User: The target is an RNA polymerase sigma factor 70 region 4 type 2 domain-containing protein from Tumebacillus.

Target sequence: MGMVKRDIDKGRRMADVFDYGSTAALKTALRSLHKLRLSAEQGCPTAQAILIDLKTALGEYKSDEVLGRVVVTDRQKEAIVLHLIDDRSLQETAQLLGVDPTAISHRVASGLKRMMHFLQTGRAA

Starting antibody Fv, with heavy (HC) and light (LC) chains each numbered sequentially: VH: EVQLVESGGGLVQPGGSLRLSCAASGFTISSYFIHWVRQAPGKGLEWVARIKPDAGDTNYADSVKGRFTISADTSKNTAYLQMNSLRAEDTAVYYCARGSDKSLFYGFDYWGQGTLVTVSS VL: DIQMTQSPSSLSASVGDRVTITCRASQDFIFGLAWYQQKPGKAPKLLIYSVDSLESGVPSRFSGSGSGTDFTLTISSLQPEDFATYYCQQLVSLPLTFGQGTKVEIK

Backbone model:
């Protein structure tokens, strides 16, 4: 879905539906993503909207290249997915990816900042 | 062109040892995960081990841990699988395969032709 | 460990048929799933990575979908060169694991 003027309005509605005002709130949403997925499958429109926002911010849905770049890097995406969504420890994630646990922590933190920016503005950082 | 070529397979008695090689060309192995995957005759695929040569990180399947050692020589652009204390259940075609240097989620994009290891009295 | 269970184990189909193969994971994940095609005497070939992304050179009749525990490979119109064994693979937990395979045969 492209980022047109209407999509910027949807971005403000997404902020109204889900509070993206803090990294903690975004973290909680990501840790609940599998639960949100199940609710969306059962037809909950709020869960469907939040899931679309989070998946778009993770780059699972293609962004319109006219409107911006990818929201998070491949390395940020895999750290967030494995550590926050799939609930693996920093050490397990680091082992799987072949990097130091500090690198996972930094990738998660920087990826969350980029996701927050996108969810609040409709634009990649 | 990216290419992986396995060698070193053969017939060996139980308890014996064998060293497999995976020679890479068309890319430098240093920053990629290089994997070994085996397939017993008529069976499915089983992941065995992997190495990331620049970091030296290794991981093994439980079925081979303590018996197999994966290594790499970046100057020869080659990964190795040292197999000790071989058992009949290690009989398989052994493939080496390349994982992405960008993301784990990209799968194994290039595979060698495989080398047959037969462990039999 | 994450176990991957494919169904069916084998199927018979005709050229032109729509073929669907499923892969069920013992734990939830959303991205790290790949599909491979293997013909007799050959190495596996990557078809789909990240659940639904086509590898370069793979025909568009192949598609992937799914998330959580249920993943699907679809061949929209089976061609003679598609008779092979197909494997899914999870890439999110060590040890990395494959499904047991699905053999697609000529009816």
């Amino acid at each position: 879905m492209g980022m047109v003027k209407r999509d910027i309005d949807k971005g403000r509605r997404m902020a109204d539906v889900f509070d993206y005002g803090s990294t903690a709130a975004l973290k909680t949403a990501l840790r609940s993503l599998h639960k949100l997925r199940l609710s969306a499958e059962q037809g909950c429109p709020t869960a469907q909207a939040i899931l679309i926002d989070l998946k778009t911010a993770l780059g699972e849905y293609k962004s319109d290249e006219v409107l911006g770049r990818v929201v998070v890097t491949d390395r940020q995406k895999e750290a967030i997915v494995l550590h926050l969504i799939d609930d693996r420890s920093l050490q397990e994630t680091a082992q799987l990816l072949g990097v130091d646990p500090t690198a996972i922590s930094h990738r998660v933190a920087s990826g969350l900042k980029r996701m927050m920016h996108f969810l609040q503005t409709g634009r990649a950082a | 062109e990216v290419q992986l070529v396995e060698s070193g397979g053969g017939l060996v008695q139980p308890g014996g040892s064998l060293r497999l090689s995976c020679a890479a060309s068309g890319f430098t192995i240093s920053s990629y995960f290089i994997h070994w995957v085996r397939q017993a005759p008529g069976k499915g695929l089983e992941w065995v081990a992997r190495i990331k040569p620049d970091a030296g990180d290794t991981n093994y399947a439980d079925s081979v841990k303590g018996r197999f050692t994966i290594s790499a020589d970046t100057s020869k652009n080659t990964a190795y699988l040292q197999m000790n204390s071989l058992r009949a259940e290690d009989t398989a075609v052994y493939y080496c395969a390349r994982g992405s240097d960008k993301s784990l989620f990209y799968g194994f994009d290039y595979w060698g032709q495989g080398t047959l290891v037969t462990v039999s009295s | 460990d994450i176990q991957m269970t494919q169904s069916p184990s084998s199927l018979s189909a005709s050229v032109g048929d729509r073929v669907t193969i499923t892969c069920r994971a013992s734990q939830d994940f959303i991205f790290g799933l790949a599909w491979y095609q293997q013909k007799p005497g050959k190495a596996p070939k990557l078809l789909i990575y990240s659940v639904d992304s086509l590898e370069s050179g793979v025909p568009s009749r192949f598609s992937g979908s799914g998330s959580g525990t249920d993943f699907t490979l679809t061949i929209s119109s089976l061609q003679p060169e598609d008779f092979a064994t197909y494997y899914c693979q999870q890439l999110v937990s060590l040890p990395l694991t494959f499904g047991q395979g699905t053999k697609v045969e000529i009816k």

All structures, gains, losses and neutral effects here are computed estimates, not measurements.

What does the first step, HC S103N/LC D28N, do?

Reply: HC S103 touches target D74 and hydrogen-bonds to target E78, while LC D28 rests against target H34. The pair gives a large predicted loss. No reliable complex emerges, so contacts cannot explain it.

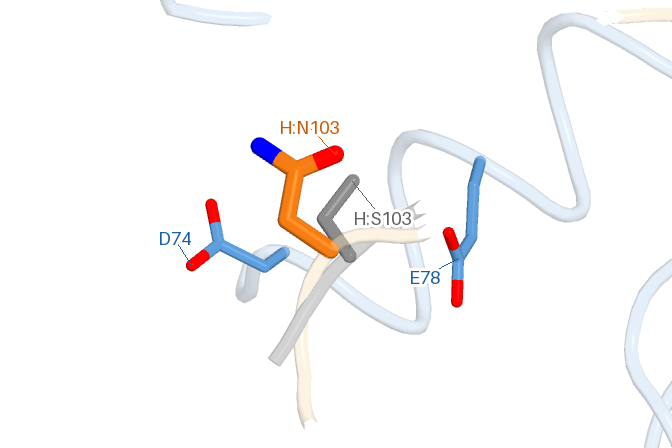
HC S103N overlaid on the parent's pose near target D74 and E78, with the old side chain gray, the new orange and target residues blue. These views use one predicted model apiece and draw its polar contacts as dashes; the text counts only contacts that most of the models share.

User: What about LC F31K/V92I?

Reply: LC F31 lies against target E60, K77 and V81; LC V92 meets target L82 and bonds through its backbone to R88. Predicted affinity decreases sharply, and the pose is uncertain. Replacing a ring with a positive charge beside target K77 may contribute.

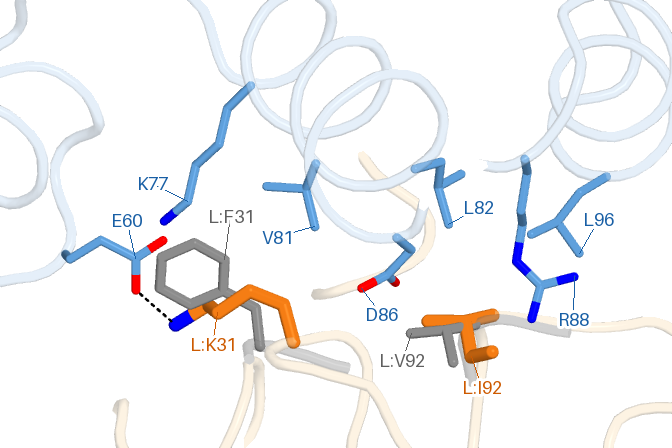
LC F31K/V92I near target E60, K77, V81, L82 and R88.

User: And HC D57F/F105L?

Reply: HC D57 touches target G98, and HC F105 covers the target's helical E78, V81 and L82. Computed binding goes down. HC F57 adds target Q95, but HC L105 keeps only V81, suggesting that leucine covers this helix less well.

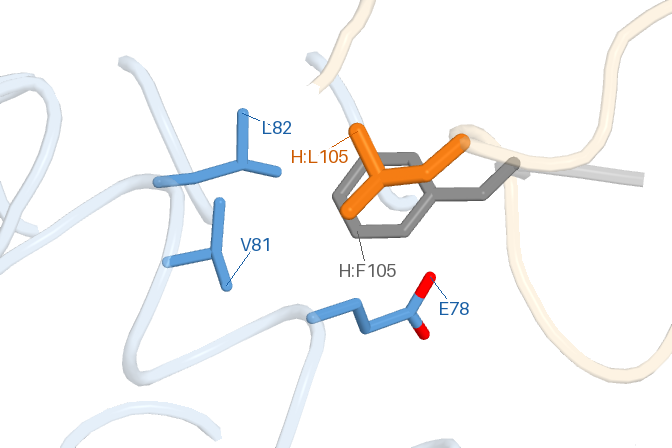
HC F105L beside target E78, V81 and L82.

User: How does HC R50F/LC V92D fare?

Reply: HC R50 hydrogen-bonds to the target backbone at Q95 and L96; LC V92 contacts target L82. This is a much poorer predicted binder, with no dependable placement. Phenylalanine cannot make those bonds, and aspartate probably suits a leucine neighbor badly.

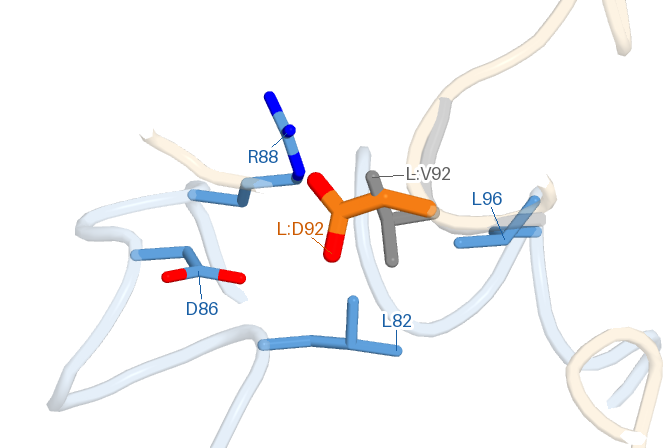
LC V92D overlaid on the parent's pose near target L82, D86 and R88.

User: What happens with HC D57N/LC D28N?

Reply: The aspartates touch target G98 and H34, respectively. Predicted affinity increases, and this becomes the parent. Both asparagines keep those contacts, LC Q27 gains a hydrogen bond to target R88, and LC I30 reaches target H34 and V81. Shedding negative charge may help CDR-L1 settle. The result also casts suspicion on HC S103N in the first step.

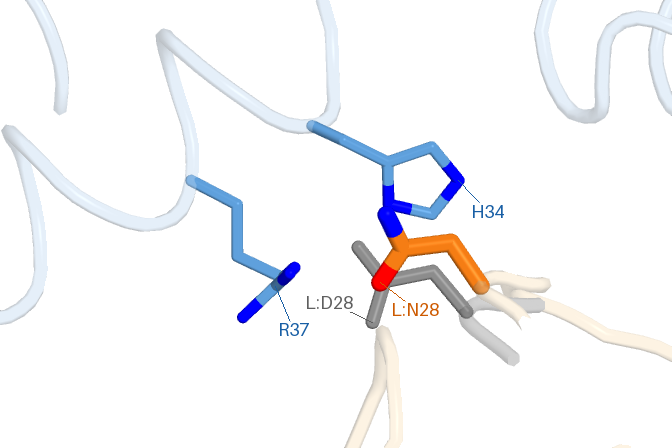
LC D28N beside target H34 and R37.

User: And HC K52H/LC L94Q?

Reply: HC K52 only grazes target L97, while LC L94 sits against target Q95 and L96. The swaps are computed to be strongly unfavorable. The pose is unresolved, though a polar amide may be a poor partner for target L96.

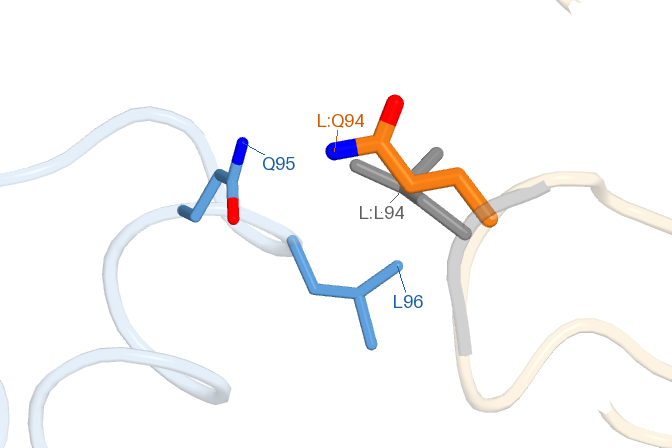
LC L94Q overlaid on the parent's pose near target Q95 and L96.

User: What does LC N28Y/V92D do?

Reply: LC N28 contacts target H34, and LC V92 target L82. Computed binding drops steeply, leaving no trustworthy pose. LC V92D is common to two large losses, hinting that charge is unwelcome there, though it is never isolated.

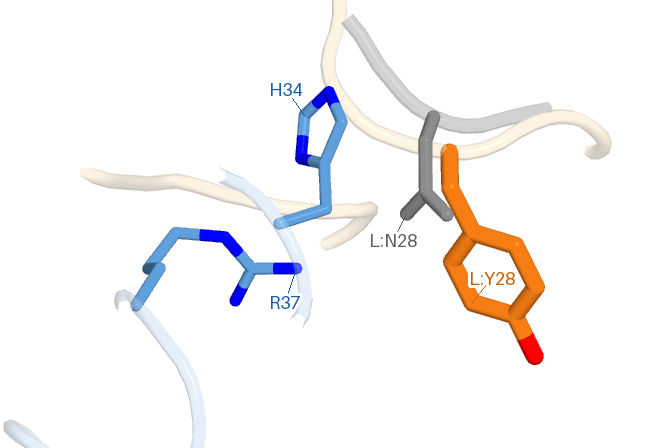
LC N28Y overlaid on the parent's pose near target H34 and R37.

User: How about HC S103T/LC V92I?

Reply: HC S103 hydrogen-bonds to target E78, and LC V92 leans on target L82. The result is a predicted loss. Both contacts survive, but LC I30 leaves target V81. Each swap adds a carbon, perhaps where room is scarce.

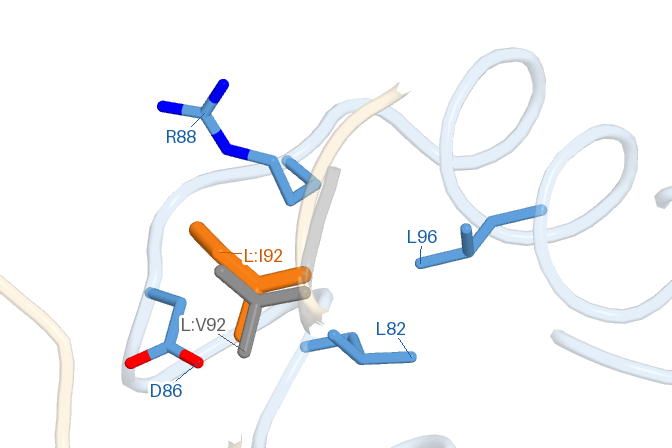
LC V92I among target L82, D86, R88 and L96.

User: And HC F33M/LC F29A?

Reply: The rings touch target L97 and D86, respectively. Predicted affinity falls greatly. HC M33 merely brushes target L96, L97 and G98, LC A29 has no stable contact, and LC I30 loses target L33. The light-chain ring may help hold CDR-L1 in shape.

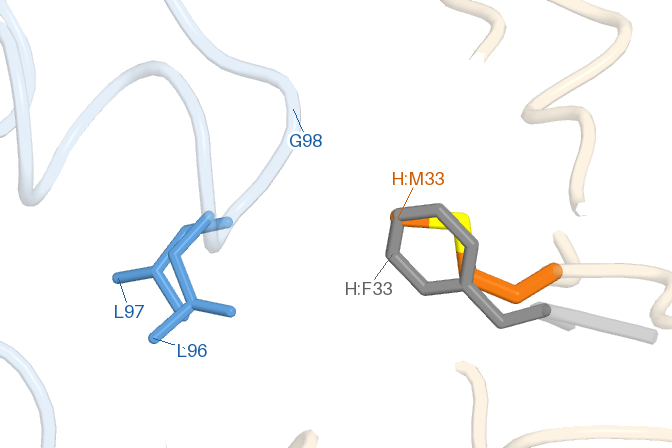
HC F33M near target L96, L97 and G98.

User: What about HC F33I/LC I30F?

Reply: HC F33 meets target L97. LC I30 nestles among target L33, H34, V81 and I85, its backbone bonded to D86. Computed binding is about unchanged, so the parent stays. HC I33 loses steady contact, while LC F30 trades target V81 for R37. Either both swaps are tolerated or their effects cancel.

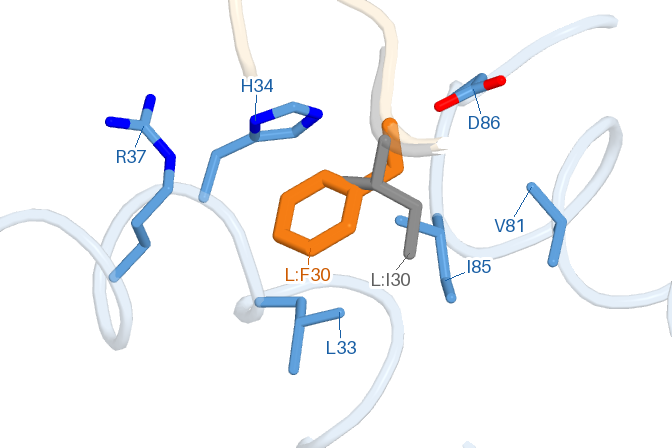
LC I30F among target L33, H34, R37, V81 and I85.

User: And LC I30V/L94I?

Reply: LC I30 occupies that same patch, and LC L94 touches target Q95 and L96. The variant is a poorer predicted binder. LC V30 retains only target I85, and LC I94 only target L96, so reach and shape seem to matter beyond hydrophobicity.

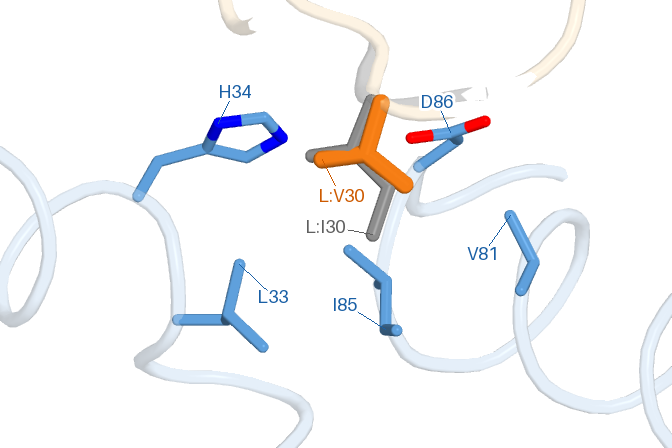
LC I30V among target L33, H34, V81 and I85.

User: What comes of HC L104I/LC N28F?

Reply: HC L104 contacts target L96 and L97, with a backbone bond to E78; LC N28 touches target H34. This step is a predicted gain and becomes the parent. HC I104 adds packing against target E78, and LC F28 reaches target I85. That extra coverage may outweigh losing the HC S103 bond to target E78 and the LC I30 contact with target H34.

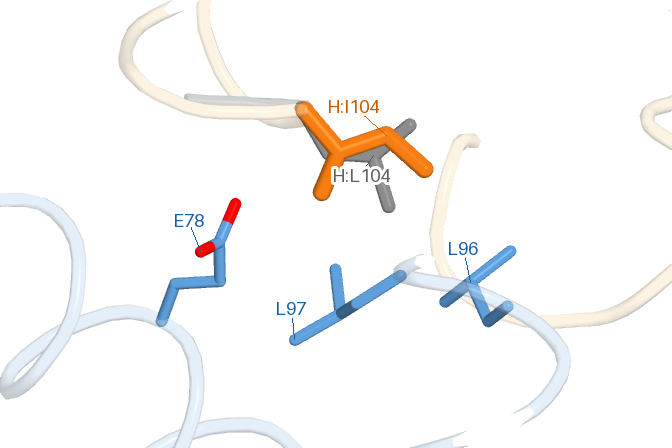
HC L104I beside target E78, L96 and L97.

User: How does LC F28N/F31Y compare?

Reply: LC F28 lies against target H34 and I85, and LC F31 against target E60 and K77. Computed binding goes up, and both swaps carry forward. LC N28 gives up target I85 but hydrogen-bonds to R37, while LC Y31 keeps the ring's contacts and adds target V81. Either the bond or the fuller packing could be responsible.

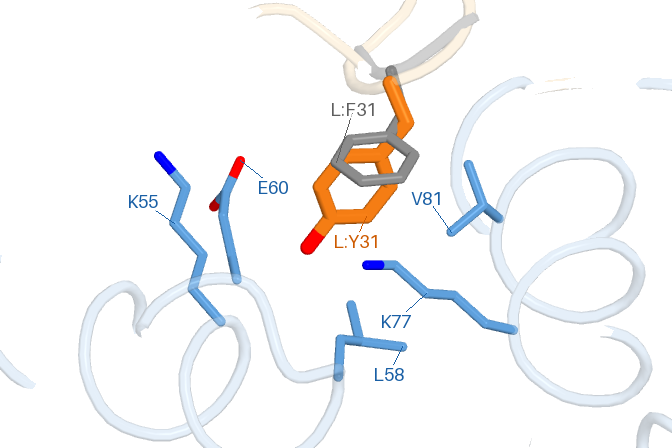
LC F31Y near target L58, E60, K77 and V81.

User: And HC I104A/LC N28D?

Reply: HC I104 covers target E78, L96 and L97; LC N28 touches target H34 and bonds to R37. Predicted affinity decreases. HC A104 keeps just its backbone bond to target E78, probably being too short to pack. LC D28 loses the bond to target R37 despite their opposite charges.

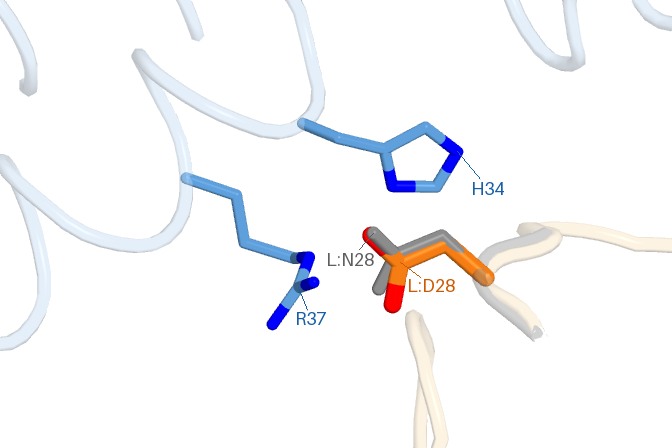
LC N28D beside target H34 and R37.

User: What about HC F33R/Y106N?

Reply: HC F33 touches target L97, and HC Y106 hydrogen-bonds to target D74. The predicted effect is roughly neutral, and the parent stays. HC R33 keeps target L97 and bonds to its backbone, possibly offsetting the lack of steady contact from HC N106.

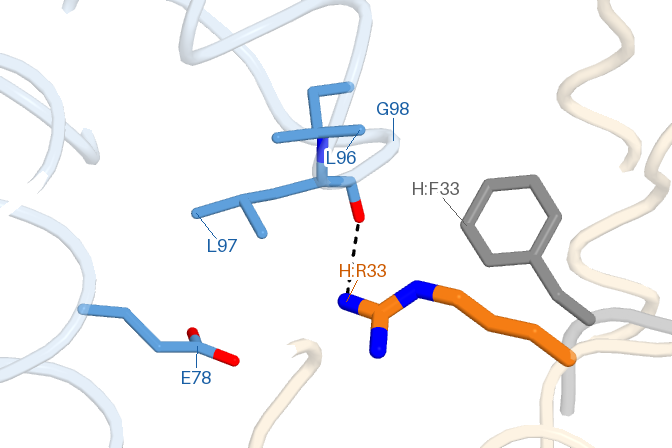
HC F33R near target E78, L96, L97 and G98.

User: And HC I104L/LC V92L?

Reply: HC I104 meets target E78, L96 and L97, while LC V92 sits against target L82 and R88. The pair is computed to be highly unfavorable. HC L104 loses packing against target E78, LC L92 reaches target D86, and LC Q27 loses its bond to target R88. Earlier parents tolerated HC L104, so extra bulk at LC position 92 is the likelier cause.

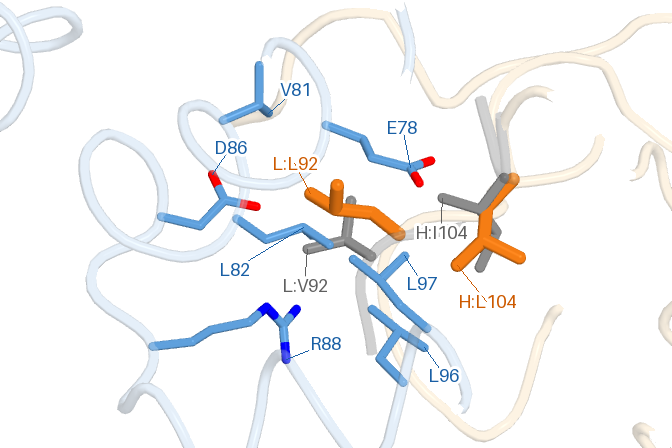
HC I104L/LC V92L near target E78, L82, D86, R88 and L96.

User: What does HC N57L/LC G32S do?

Reply: HC N57 touches target G98; LC G32 has no persistent contact. There is a large predicted loss. HC L57 keeps target G98 and LC S32 bonds to target D86, but HC F33 leaves target L97, HC R50 loses its bond to target Q95, and HC I104 stops packing against target E78. With new CDR-H3 contacts appearing too, the binder may have shifted to a poorer fit.

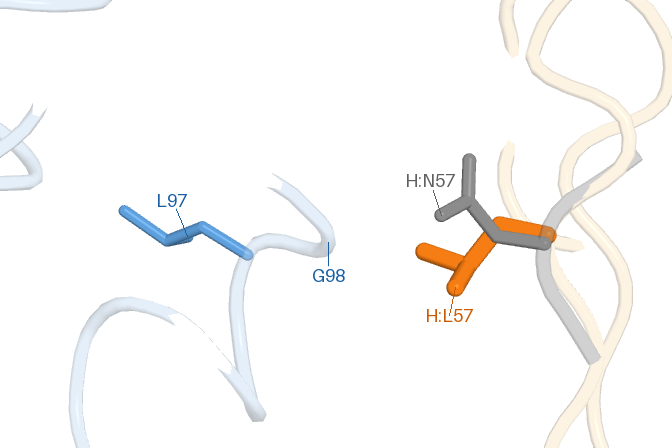
HC N57L near target L97 and G98, with the parent overlaid on the new pose.

User: Which design is best overall?

Reply: The one carrying HC D57N/L104I and LC D28N/F31Y. It is a far better predicted binder than the start, with a confidently modelled interface.

Its sequence: VH: EVQLVESGGGLVQPGGSLRLSCAASGFTISSYFIHWVRQAPGKGLEWVARIKPDAGNTNYADSVKGRFTISADTSKNTAYLQMNSLRAEDTAVYYCARGSDKSIFYGFDYWGQGTLVTVSS VL: DIQMTQSPSSLSASVGDRVTITCRASQNFIYGLAWYQQKPGKAPKLLIYSVDSLESGVPSRFSGSGSGTDFTLTISSLQPEDFATYYCQQLVSLPLTFGQGTKVEIK

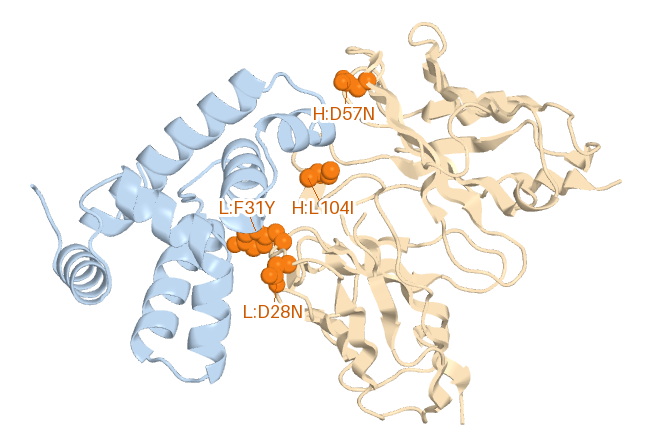
The final complex, with the target pale blue, the binder pale orange and side chains that differ from the start as orange spheres.

User: What does this target want from a binder?

Reply: Because swaps come in pairs, single-position preferences are inferences. The predictions favor hydrophobic and aromatic coverage of the target helix running through K77, E78, V81, L82 and I85. That means rings at HC F105 and LC Y31, isoleucine or possibly phenylalanine at LC position 30, and a compact LC V92. Along target Q95 to L97, they favor packing from HC I104 and LC L94, with HC R50 bonding to the target backbone. Neutral asparagines are preferred to aspartates at HC position 57 and LC position 28, while HC position 33 appears more permissive.

The predictions disfavor charge or extra bulk at LC V92, lysine at LC position 31, glutamine or isoleucine at LC L94, and enlarging HC S103 or LC G32. They also weigh against trimming LC F29, LC I30, HC I104 or HC F105.